Sequence changes in an antibody Fv directed at thioredoxin-1

The target is thioredoxin-1 from Inbricusvirus inbricus: MTREEFDNAVAVGPKLMVRFTASWCGPCKVYGPVFDEVLDKHPEVNTLVIDADSNKELCASLGVRGLPTTMRFENGALYSTKVGSLTAGQLETILAG

The starting Fv, with its heavy and light chains each numbered sequentially, is: VH: EVQLQQSGAELVKPGASVKLSCTASGFTITEKFMHWVKQRPEKGLEWIGRIVALSGKTKYDPKFQDKATITADTSSNTAYLQLSSLTSEDTAVYYCAGSEGRAMKYWGQGTTLTVSS VL: DIQMTQSPASLSASVGETVTITCRASGNINVYLAWYQQKQGKSPQLLVYNAFLLADGVPSRFSGSGSGTQYSLKINSLQPEDFGSYYCQHSYSTPWTFGGGTKLEIK

Folding the sequences together gives this model.
């Protein structure tokens, strides 16, 4: 995914949640389904899953340094970044903020 | 390399039950939602349901809620589809799939089920 | 439940032509639309997700578009390997229903 493609995806709706992951990332393996299950309850919020190994340039341009990373975009602009695994409750808090 | 290997073809009689399997390699099934999809000859794809293997929670299309049971065994890295009270309408190819986000990215090779008297 | 109406059901085209397949959802699906290709005797393969994002390894002659309830898959300059069946699917809510499919055949 190019930075241009990512920026286009960010622009589609008012709210986007992105998670950055990798197959070697132990905590990502548990976090992924938690994230997906929470976001399944919020269909008005767009989601993306980005594999950091396949998207090294994109991750560099976004300042992604640790995994897992969760970003919320609001109206095309980065609203918050959280590094590390998040609980379902923490994800709900991010979505409400 | 990610792979979903499904169990072999089944020939069964009406009224019986069958349990189809889908074993993952290259990932652990607790990492993804695991889905089952039905395809009858000359028919389209029908989503049956999915399991969140990490929690054991399932969702089904109402059309399959009394027909299908989806389970997972994390120790064998395998998802299962059990179909009960088989009729000729259950004759189909059944696919398992693993999703990332909201798209089914990884697909098994399919299992042919034939229900015949 | 959200129903997907896919058209056309079948389509004949020549190599080099451009074709468009459409899906209409019975309710807003917020770009939660995927396109799959299925060649005869094979499993479906993901082509497009989030209505417009190409899956890894998918040629740029494929493009997805749409929003709300109306979505399209466009295939520019058809190649011999593009013939087969195409399905849309929404994932906005369970059930994740498929469109009826489009069989793309060589003219």
């Amino acid at each position: 995914m190019t930075r241009e493609e990512f920026d286009n995806a960010v622009a589609v709706g008012p709210k986007l949640m992105v998670r950055f992951t990798a197959s070697w990332c132990g905590p990502c393996k548990v976090y992924g389904p938690v994230f997906d299950e929470v976001l399944d309850k919020h269909p008005e919020v767009n989601t993306l899953v980005i594999d950091a190994d396949s998207n090294k340039e994109l991750c560099a341009s976004l300042g992604v340094r640790g995994l897992p990373t969760t970003m919320r975009f609001e109206n095309g602009a980065l609203y918050s970044t959280k590094v590390g695994s998040l609980t379902a409750g923490q994800l709900e808090t991010i979505l409400a903020g | 390399e990610v792979q979903l290997q499904q169990s072999g073809a089944e020939l069964v009689k009406p009224g019986a039950s069958v349990k189809l399997s889908c074993t993952a390699s290259g990932f652990t099934i607790t990492e993804k939602f695991m889905h089952w999809v039905k395809q009858r000859p000359e028919k389209g794809l029908e989503w049956i349901g999915r399991i969140v293997a990490l929690s054991g929670k399932t969702k089904y299309d109402p059309k399959f809620q009394d027909k299908a049971t989806i389970t997972a065994d994390t120790s064998s890295n395998t998802a299962y589809l059990q179909l009960s009270s088989l009729t000729s309408e259950d004759t189909a190819v059944y696919y398992c799939a693993g999703s990332e986000g909201r798209a089914m990215k990884y697909w098994g090779q399919g299992t042919t089920l034939t229900v015949s008297s | 439940d959200i129903q997907m109406t896919q058209s056309p059901a079948s389509l004949s085209a020549s190599v080099g032509e451009t074709v468009t397949i459409t899906c209409r959802a019975s309710g807003n699906i917020n770009v939660y639309l995927a396109w799959y290709q299925q060649k005869q005797g094979k499993s479906p393969q993901l082509l497009v997700y989030n209505a417009f994002l190409l899956a890894d390894g998918v040629p740029s002659r494929f493009s997805g578009s749409g929003s709300g309830t109306q979505y399209s898959l466009k295939i520019n300059s058809l190649q011999p390997e593009d013939f087969g069946s195409y399905y849309c699917q929404h994932s906005y809510s369970t059930p994740w229903t498929f469109g009826g499919g489009t069989k793309l055949e060589i003219k």

All structures and binding effects described here are computed predictions, not experimental measurements.

In round 1, heavy Arg102Lys is predicted to be neutral. The arginine, in CDR-H3, hydrogen-bonds to the backbone of target Leu39 and Asp40, whereas lysine forms a salt bridge with Asp40. One polar interaction appears to compensate for the other, and the starting Fv remains the working design.

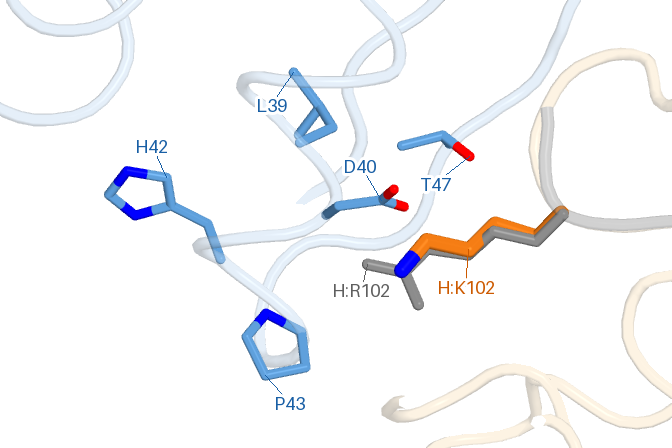
Heavy Arg102Lys is shown with the old side chain in gray, the new one in orange, and target residues, including Leu39, Asp40 and Pro43, in blue. Dashes in these pictures mark polar contacts in a single prediction; the text counts only contacts that most of the models share.

Round 2 introduces heavy Phe33Tyr in CDR-H1, and the modelled interaction gets weaker. Phenylalanine lies against target Pro33, Asp36 and Glu37. Tyrosine leaves Pro33 and hydrogen-bonds to Asp40 and the Glu37 backbone. Elsewhere, heavy Val52 and Glu100 gain packing, but heavy Gly101 loses its backbone hydrogen bond to target Asp36. The losses may outweigh the gains, and phenylalanine stays.

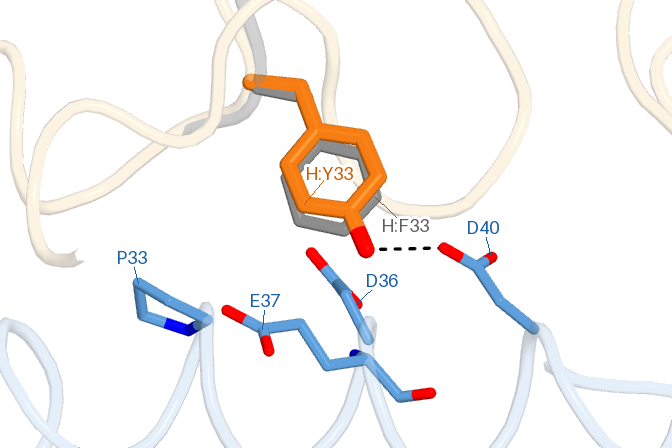
Heavy Phe33Tyr is shown with target Pro33, Asp36, Glu37 and Asp40.

Round 3 combines heavy Glu100Asp/light Phe52Ile, and predicted affinity decreases. The aspartate rests against target Val49, which glutamate only grazed. In CDR-L2, the phenylalanine ring covers target Asn8, Ala9 and Val12, while isoleucine reaches only Asn8. Reduced hydrophobic coverage is a plausible cause, although the changes are not tested separately. Neither is kept.

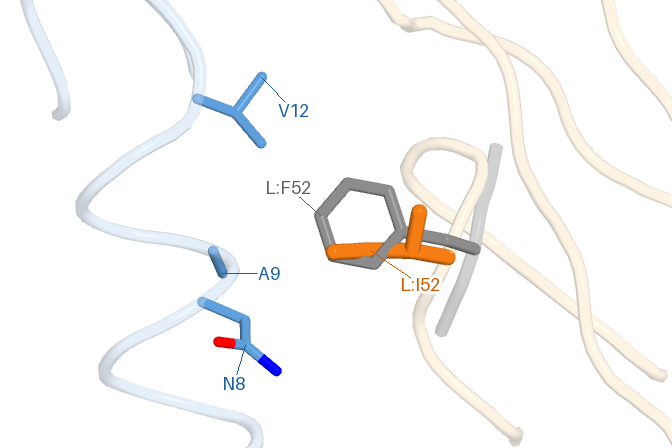
Light Phe52Ile is shown beside target Asn8, Ala9 and Val12.

Heavy Glu31Gln, in round 4, is predicted to be damaging. Both side chains contact target Lys29 from CDR-H1, but the amide lacks a negative charge to complement the lysine. The backbone hydrogen bond from heavy Gly101 to target Asp36 also disappears. Either effect could contribute, and glutamate is retained.

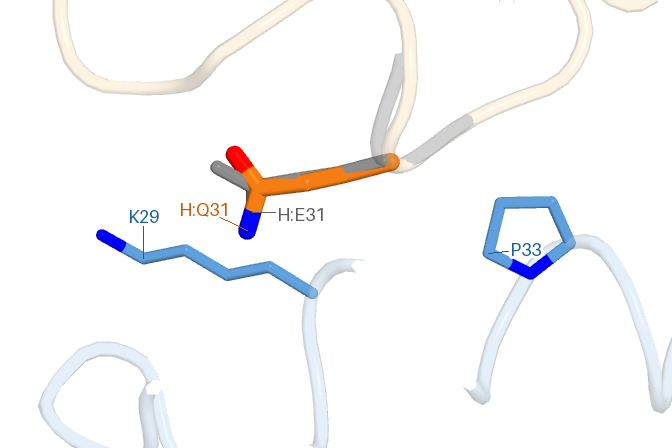
Heavy Glu31Gln is shown near target Lys29 and Pro33.

With heavy Gly101Asn in round 5, predicted affinity increases. Glycine's backbone bond to target Asp36 is given up, and asparagine instead lies against target Val49 and hydrogen-bonds to its backbone. A small amide side chain seems well suited to anchoring CDR-H3 on this strand of the target. The variant becomes the working design.

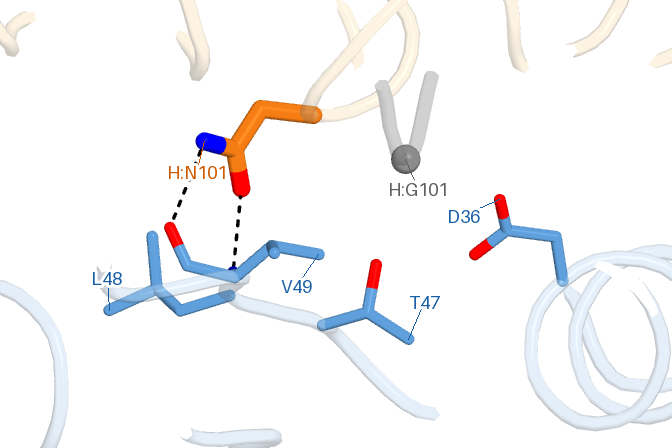
Heavy Gly101Asn is shown with target Asp36, Thr47, Leu48 and Val49.

Round 6 tests light Val31Ile in CDR-L1, which is predicted to be advantageous. Valine contacts target Val12, whereas the longer isoleucine meets target Asn46. The neighbouring light Tyr32 gives up its own packing against Asn46 and gains hydrogen bonds to the backbone and side chain of target Thr47. The benefit may therefore come partly from repositioning the tyrosine. This change is carried forward.

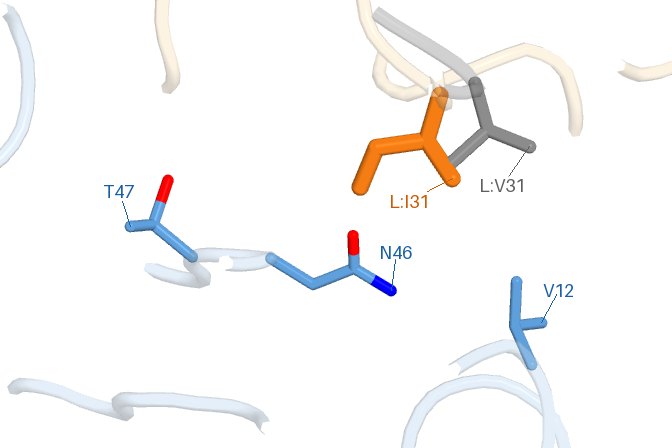
Light Val31Ile is shown with target Val12, Asn46 and Thr47.

In round 7, light Asp56Glu is predicted to be tolerated, without gain. Either acid at this CDR-L2 position makes only marginal contact with target Ser54, so the extra methylene presumably has little to act on. The working design keeps aspartate.

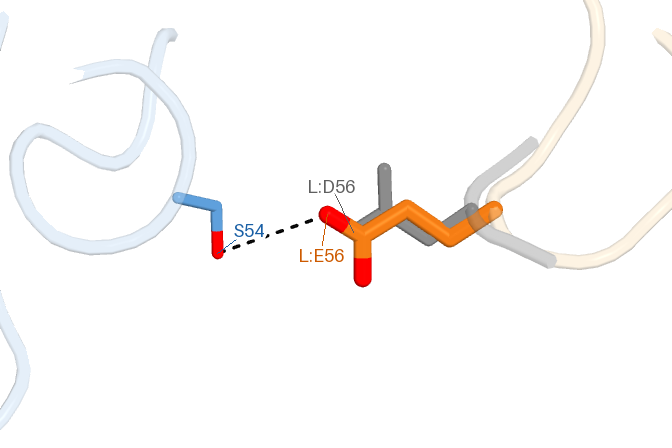
Light Asp56Glu is shown near target Ser54.

The round 8 variant, heavy Leu54Met/light Leu53Pro, is less likely to bind, by the model. Methionine extends the CDR-H2 contact from target Pro33 to Val30, proline still touches target Met1, and light Phe52 gains contact with target Glu5 and Asn8. These contacts do not explain the decline. Proline might strain the CDR-L2 backbone, but its effect is not isolated, and both changes are dropped.

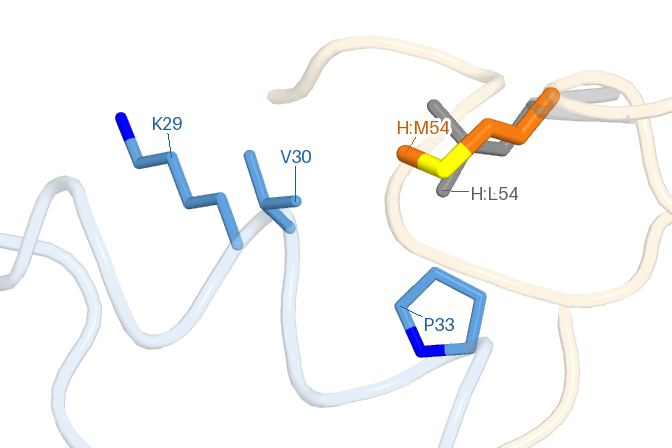
Heavy Leu54Met is shown with target Lys29, Val30 and Pro33.

Round 9 pairs heavy Thr28Glu/Thr58Ile, and the modelled interaction gets stronger. Neither position, in CDR-H1 and CDR-H2 respectively, contacts the target consistently before or after. Target Glu37 does switch partners, losing a salt bridge to heavy Lys57 and gaining a hydrogen bond from heavy Ser55. This suggests an indirect adjustment of CDR-H2 that cannot be assigned to either change alone. Both enter the working design.

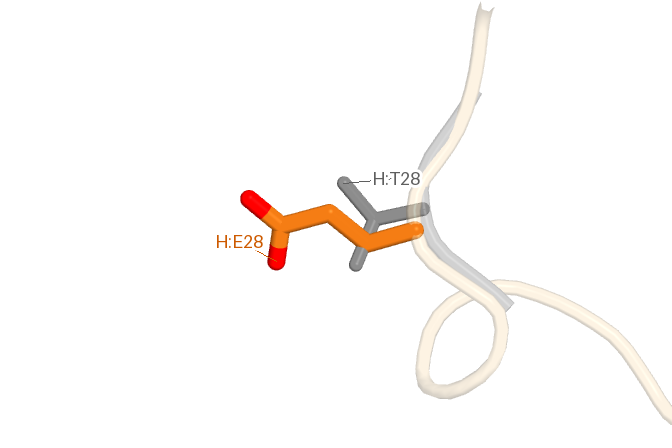
Heavy Thr28Glu is shown with no target residue close enough to draw.

Light Tyr32Trp, in round 10, leaves predicted affinity about the same. Tyrosine rests against target Pro43 and hydrogen-bonds to the Val45 backbone and to both the backbone and side chain of Thr47. Tryptophan instead bonds to the Pro43 backbone and spreads over Pro43, Asn46 and Thr47, while heavy Arg102 gains a bond to the backbone of target Asp40. These gains may offset the lost bonds. Tyrosine is retained.

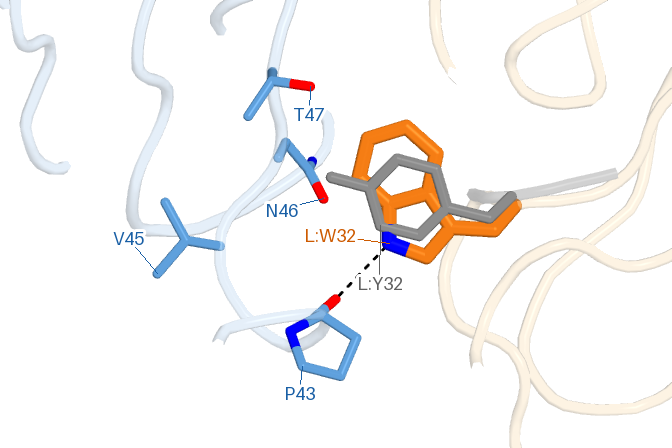
Light Tyr32Trp is shown with target Pro43, Val45, Asn46 and Thr47.

In round 11, heavy Ser55Thr/Asn101Thr is predicted to be deleterious. Heavy Thr55 preserves the hydrogen bond to target Glu37. Heavy Thr101 still touches target Val49 but no longer bonds to its backbone, perhaps because its polar group has less reach. That loss is the likelier cause, though not isolated, and new contacts between heavy Arg102 and target Asp40 do not rescue the pair, which is discarded.

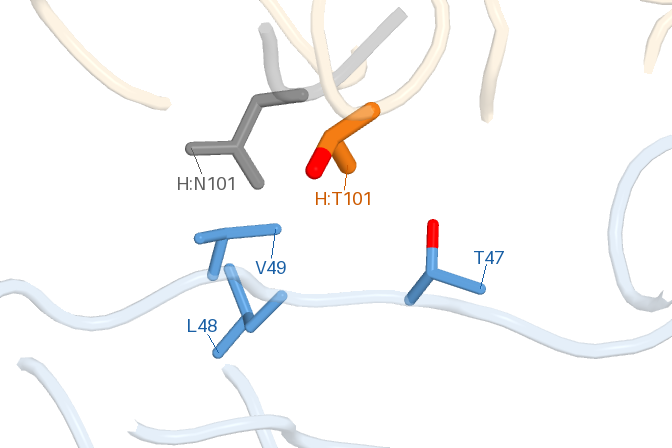
Heavy Asn101Thr is shown beside target Thr47, Leu48 and Val49.

Round 12 makes light Ile29Val, and the modelled interaction is essentially unchanged. This CDR-L1 residue has no persistent target contact in either form, and the loop apparently accommodates the smaller side chain. The change is not adopted.

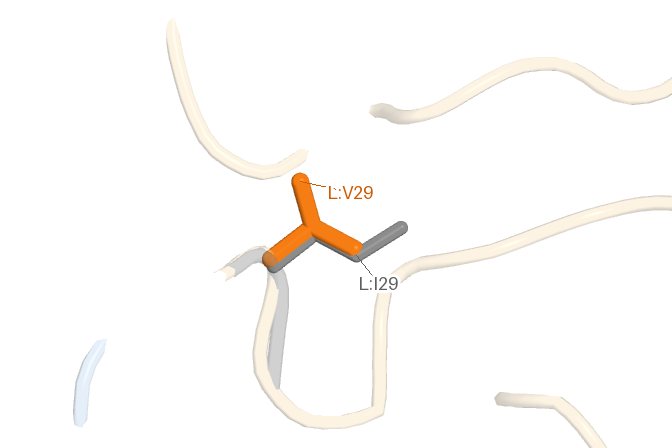
Light Ile29Val is shown without target residues, as none lies nearby.

With light Asn30Thr in round 13, predicted affinity decreases. Asparagine hydrogen-bonds to target Asn46 and the backbone of Pro43, whereas threonine only brushes them. The reach of the amide, which can both donate and accept, probably lets CDR-L1 bridge these residues. Asparagine stays.

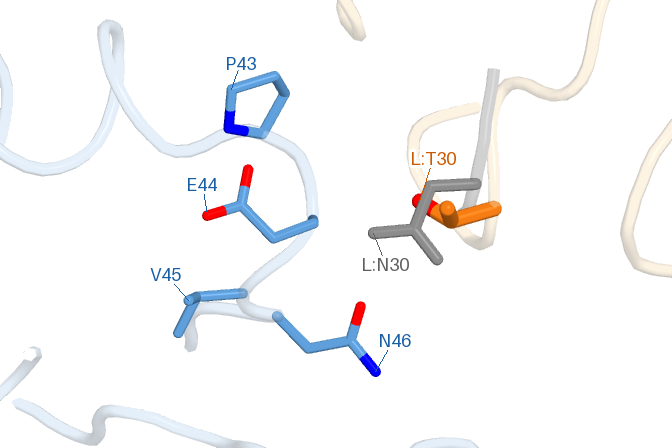
Light Asn30Thr is shown with target Pro43, Glu44, Val45 and Asn46.

Round 14 brings heavy Phe33Ile/Ser55Asn, and the modelled interaction gets much weaker. Heavy Asn55 maintains the hydrogen bond to target Glu37. Where phenylalanine lay against target Asp36 and Glu37, however, isoleucine scarcely reaches Asp36, and light Tyr32 also loses its bond to the side chain of target Thr47. Removing the ring from this helix is the most plausible explanation, although the other change may contribute. Neither is kept.

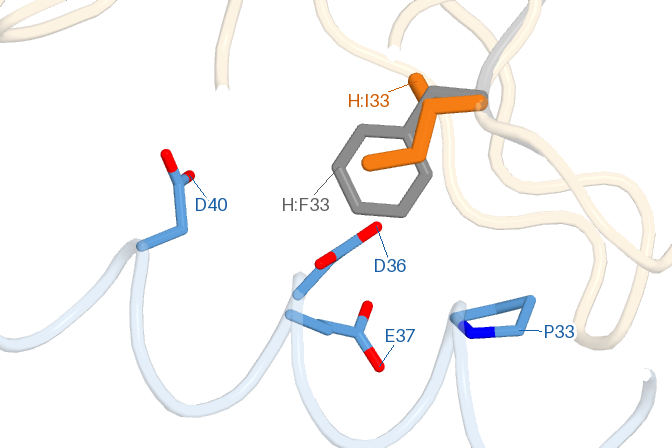
Heavy Phe33Ile is shown with target Pro33, Asp36, Glu37 and Asp40.

Round 15 tests heavy Thr30Ser, which is predicted to be neutral. Both small hydroxyl residues sit at the fringe of target Lys29 and Pro33, so the methyl group probably contributes little. The working design is unchanged.

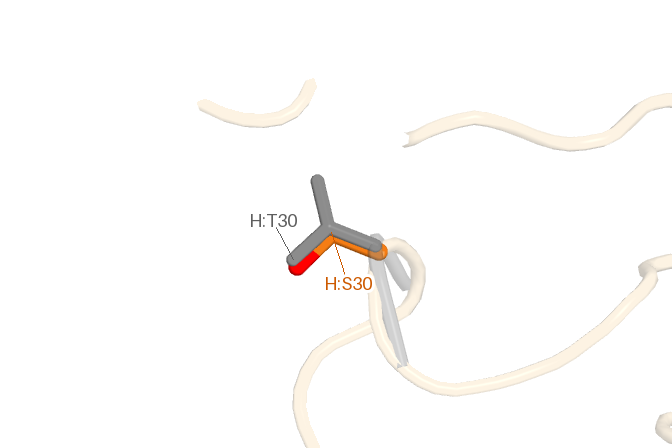
Heavy Thr30Ser is shown with no target residue near enough to include.

In round 16, heavy Phe33Tyr is applied to the current working design and is predicted to be tolerated, without gain. The ring still lies against target Asp36 and Glu37, and tyrosine adds hydrogen bonds to their backbone and to Asp40. Heavy Lys57 regains its salt bridge with target Glu37, but heavy Arg50 loses its bridge to Asp40, so the effects may cancel. The contrast with round 2 suggests that this change depends on the surrounding sequence. Phenylalanine is retained.

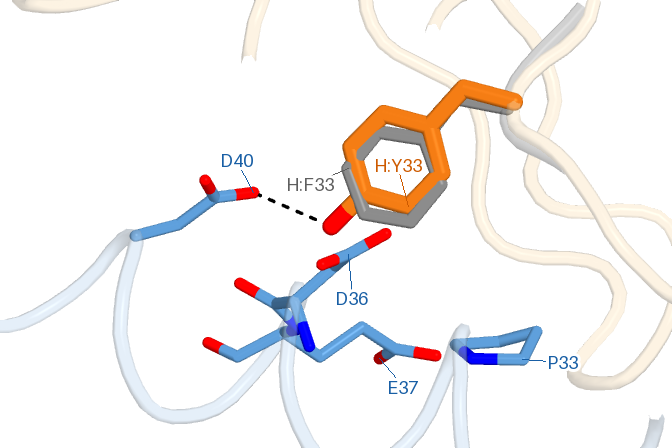
Heavy Phe33Tyr is shown beside target Pro33, Asp36, Glu37 and Asp40.

The best design overall is the one reached in round 9, carrying heavy Thr28Glu/Thr58Ile/Gly101Asn and light Val31Ile. By the model it is far more likely to bind than the starting Fv, and its interface is predicted with confidence.

Its sequence is: VH: EVQLQQSGAELVKPGASVKLSCTASGFEITEKFMHWVKQRPEKGLEWIGRIVALSGKIKYDPKFQDKATITADTSSNTAYLQLSSLTSEDTAVYYCAGSENRAMKYWGQGTTLTVSS VL: DIQMTQSPASLSASVGETVTITCRASGNINIYLAWYQQKQGKSPQLLVYNAFLLADGVPSRFSGSGSGTQYSLKINSLQPEDFGSYYCQHSYSTPWTFGGGTKLEIK

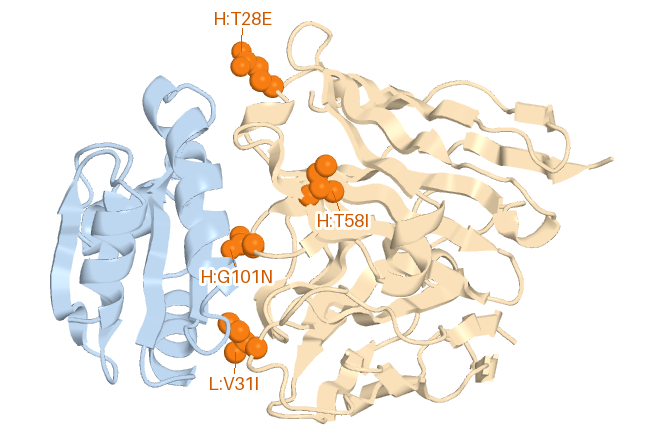
The final complex is shown with the target in pale blue, the Fv in pale orange, and side chains that differ from the start as orange spheres.

Along the target's helical stretch from Lys29 to Asp40, the predictions favor an aromatic ring at heavy 33, preferably phenylalanine, and an acid at heavy 31 beside target Lys29. In the best model, target Asp40 pairs with heavy Arg50 and Arg102, and lysine is tolerated at 102 in the starting Fv. Heavy Ser55 bonds to target Glu37, while heavy Val52 and Leu54 supply nonpolar packing.

Along the target's loop and strand from Pro43 to Val49, the predictions favor side chains that can reach backbone groups: asparagine at heavy 101 and light 30, and tyrosine or tryptophan at light 32, supported by isoleucine at light 31. They also favor phenylalanine at light 52 over target Ala9 and Val12, and heavy Glu28 with Ile58 as a pair outside the contact surface.

They argue against neutralizing heavy Glu31 or placing threonine at light 30. With less certainty, because the changes came in pairs, they also disfavor threonine at heavy 101, isoleucine at heavy 33 or light 52, and heavy Met54 together with light Pro53. Conservative changes at the periphery offer little, and added contacts do not reliably raise predicted affinity when they displace existing ones.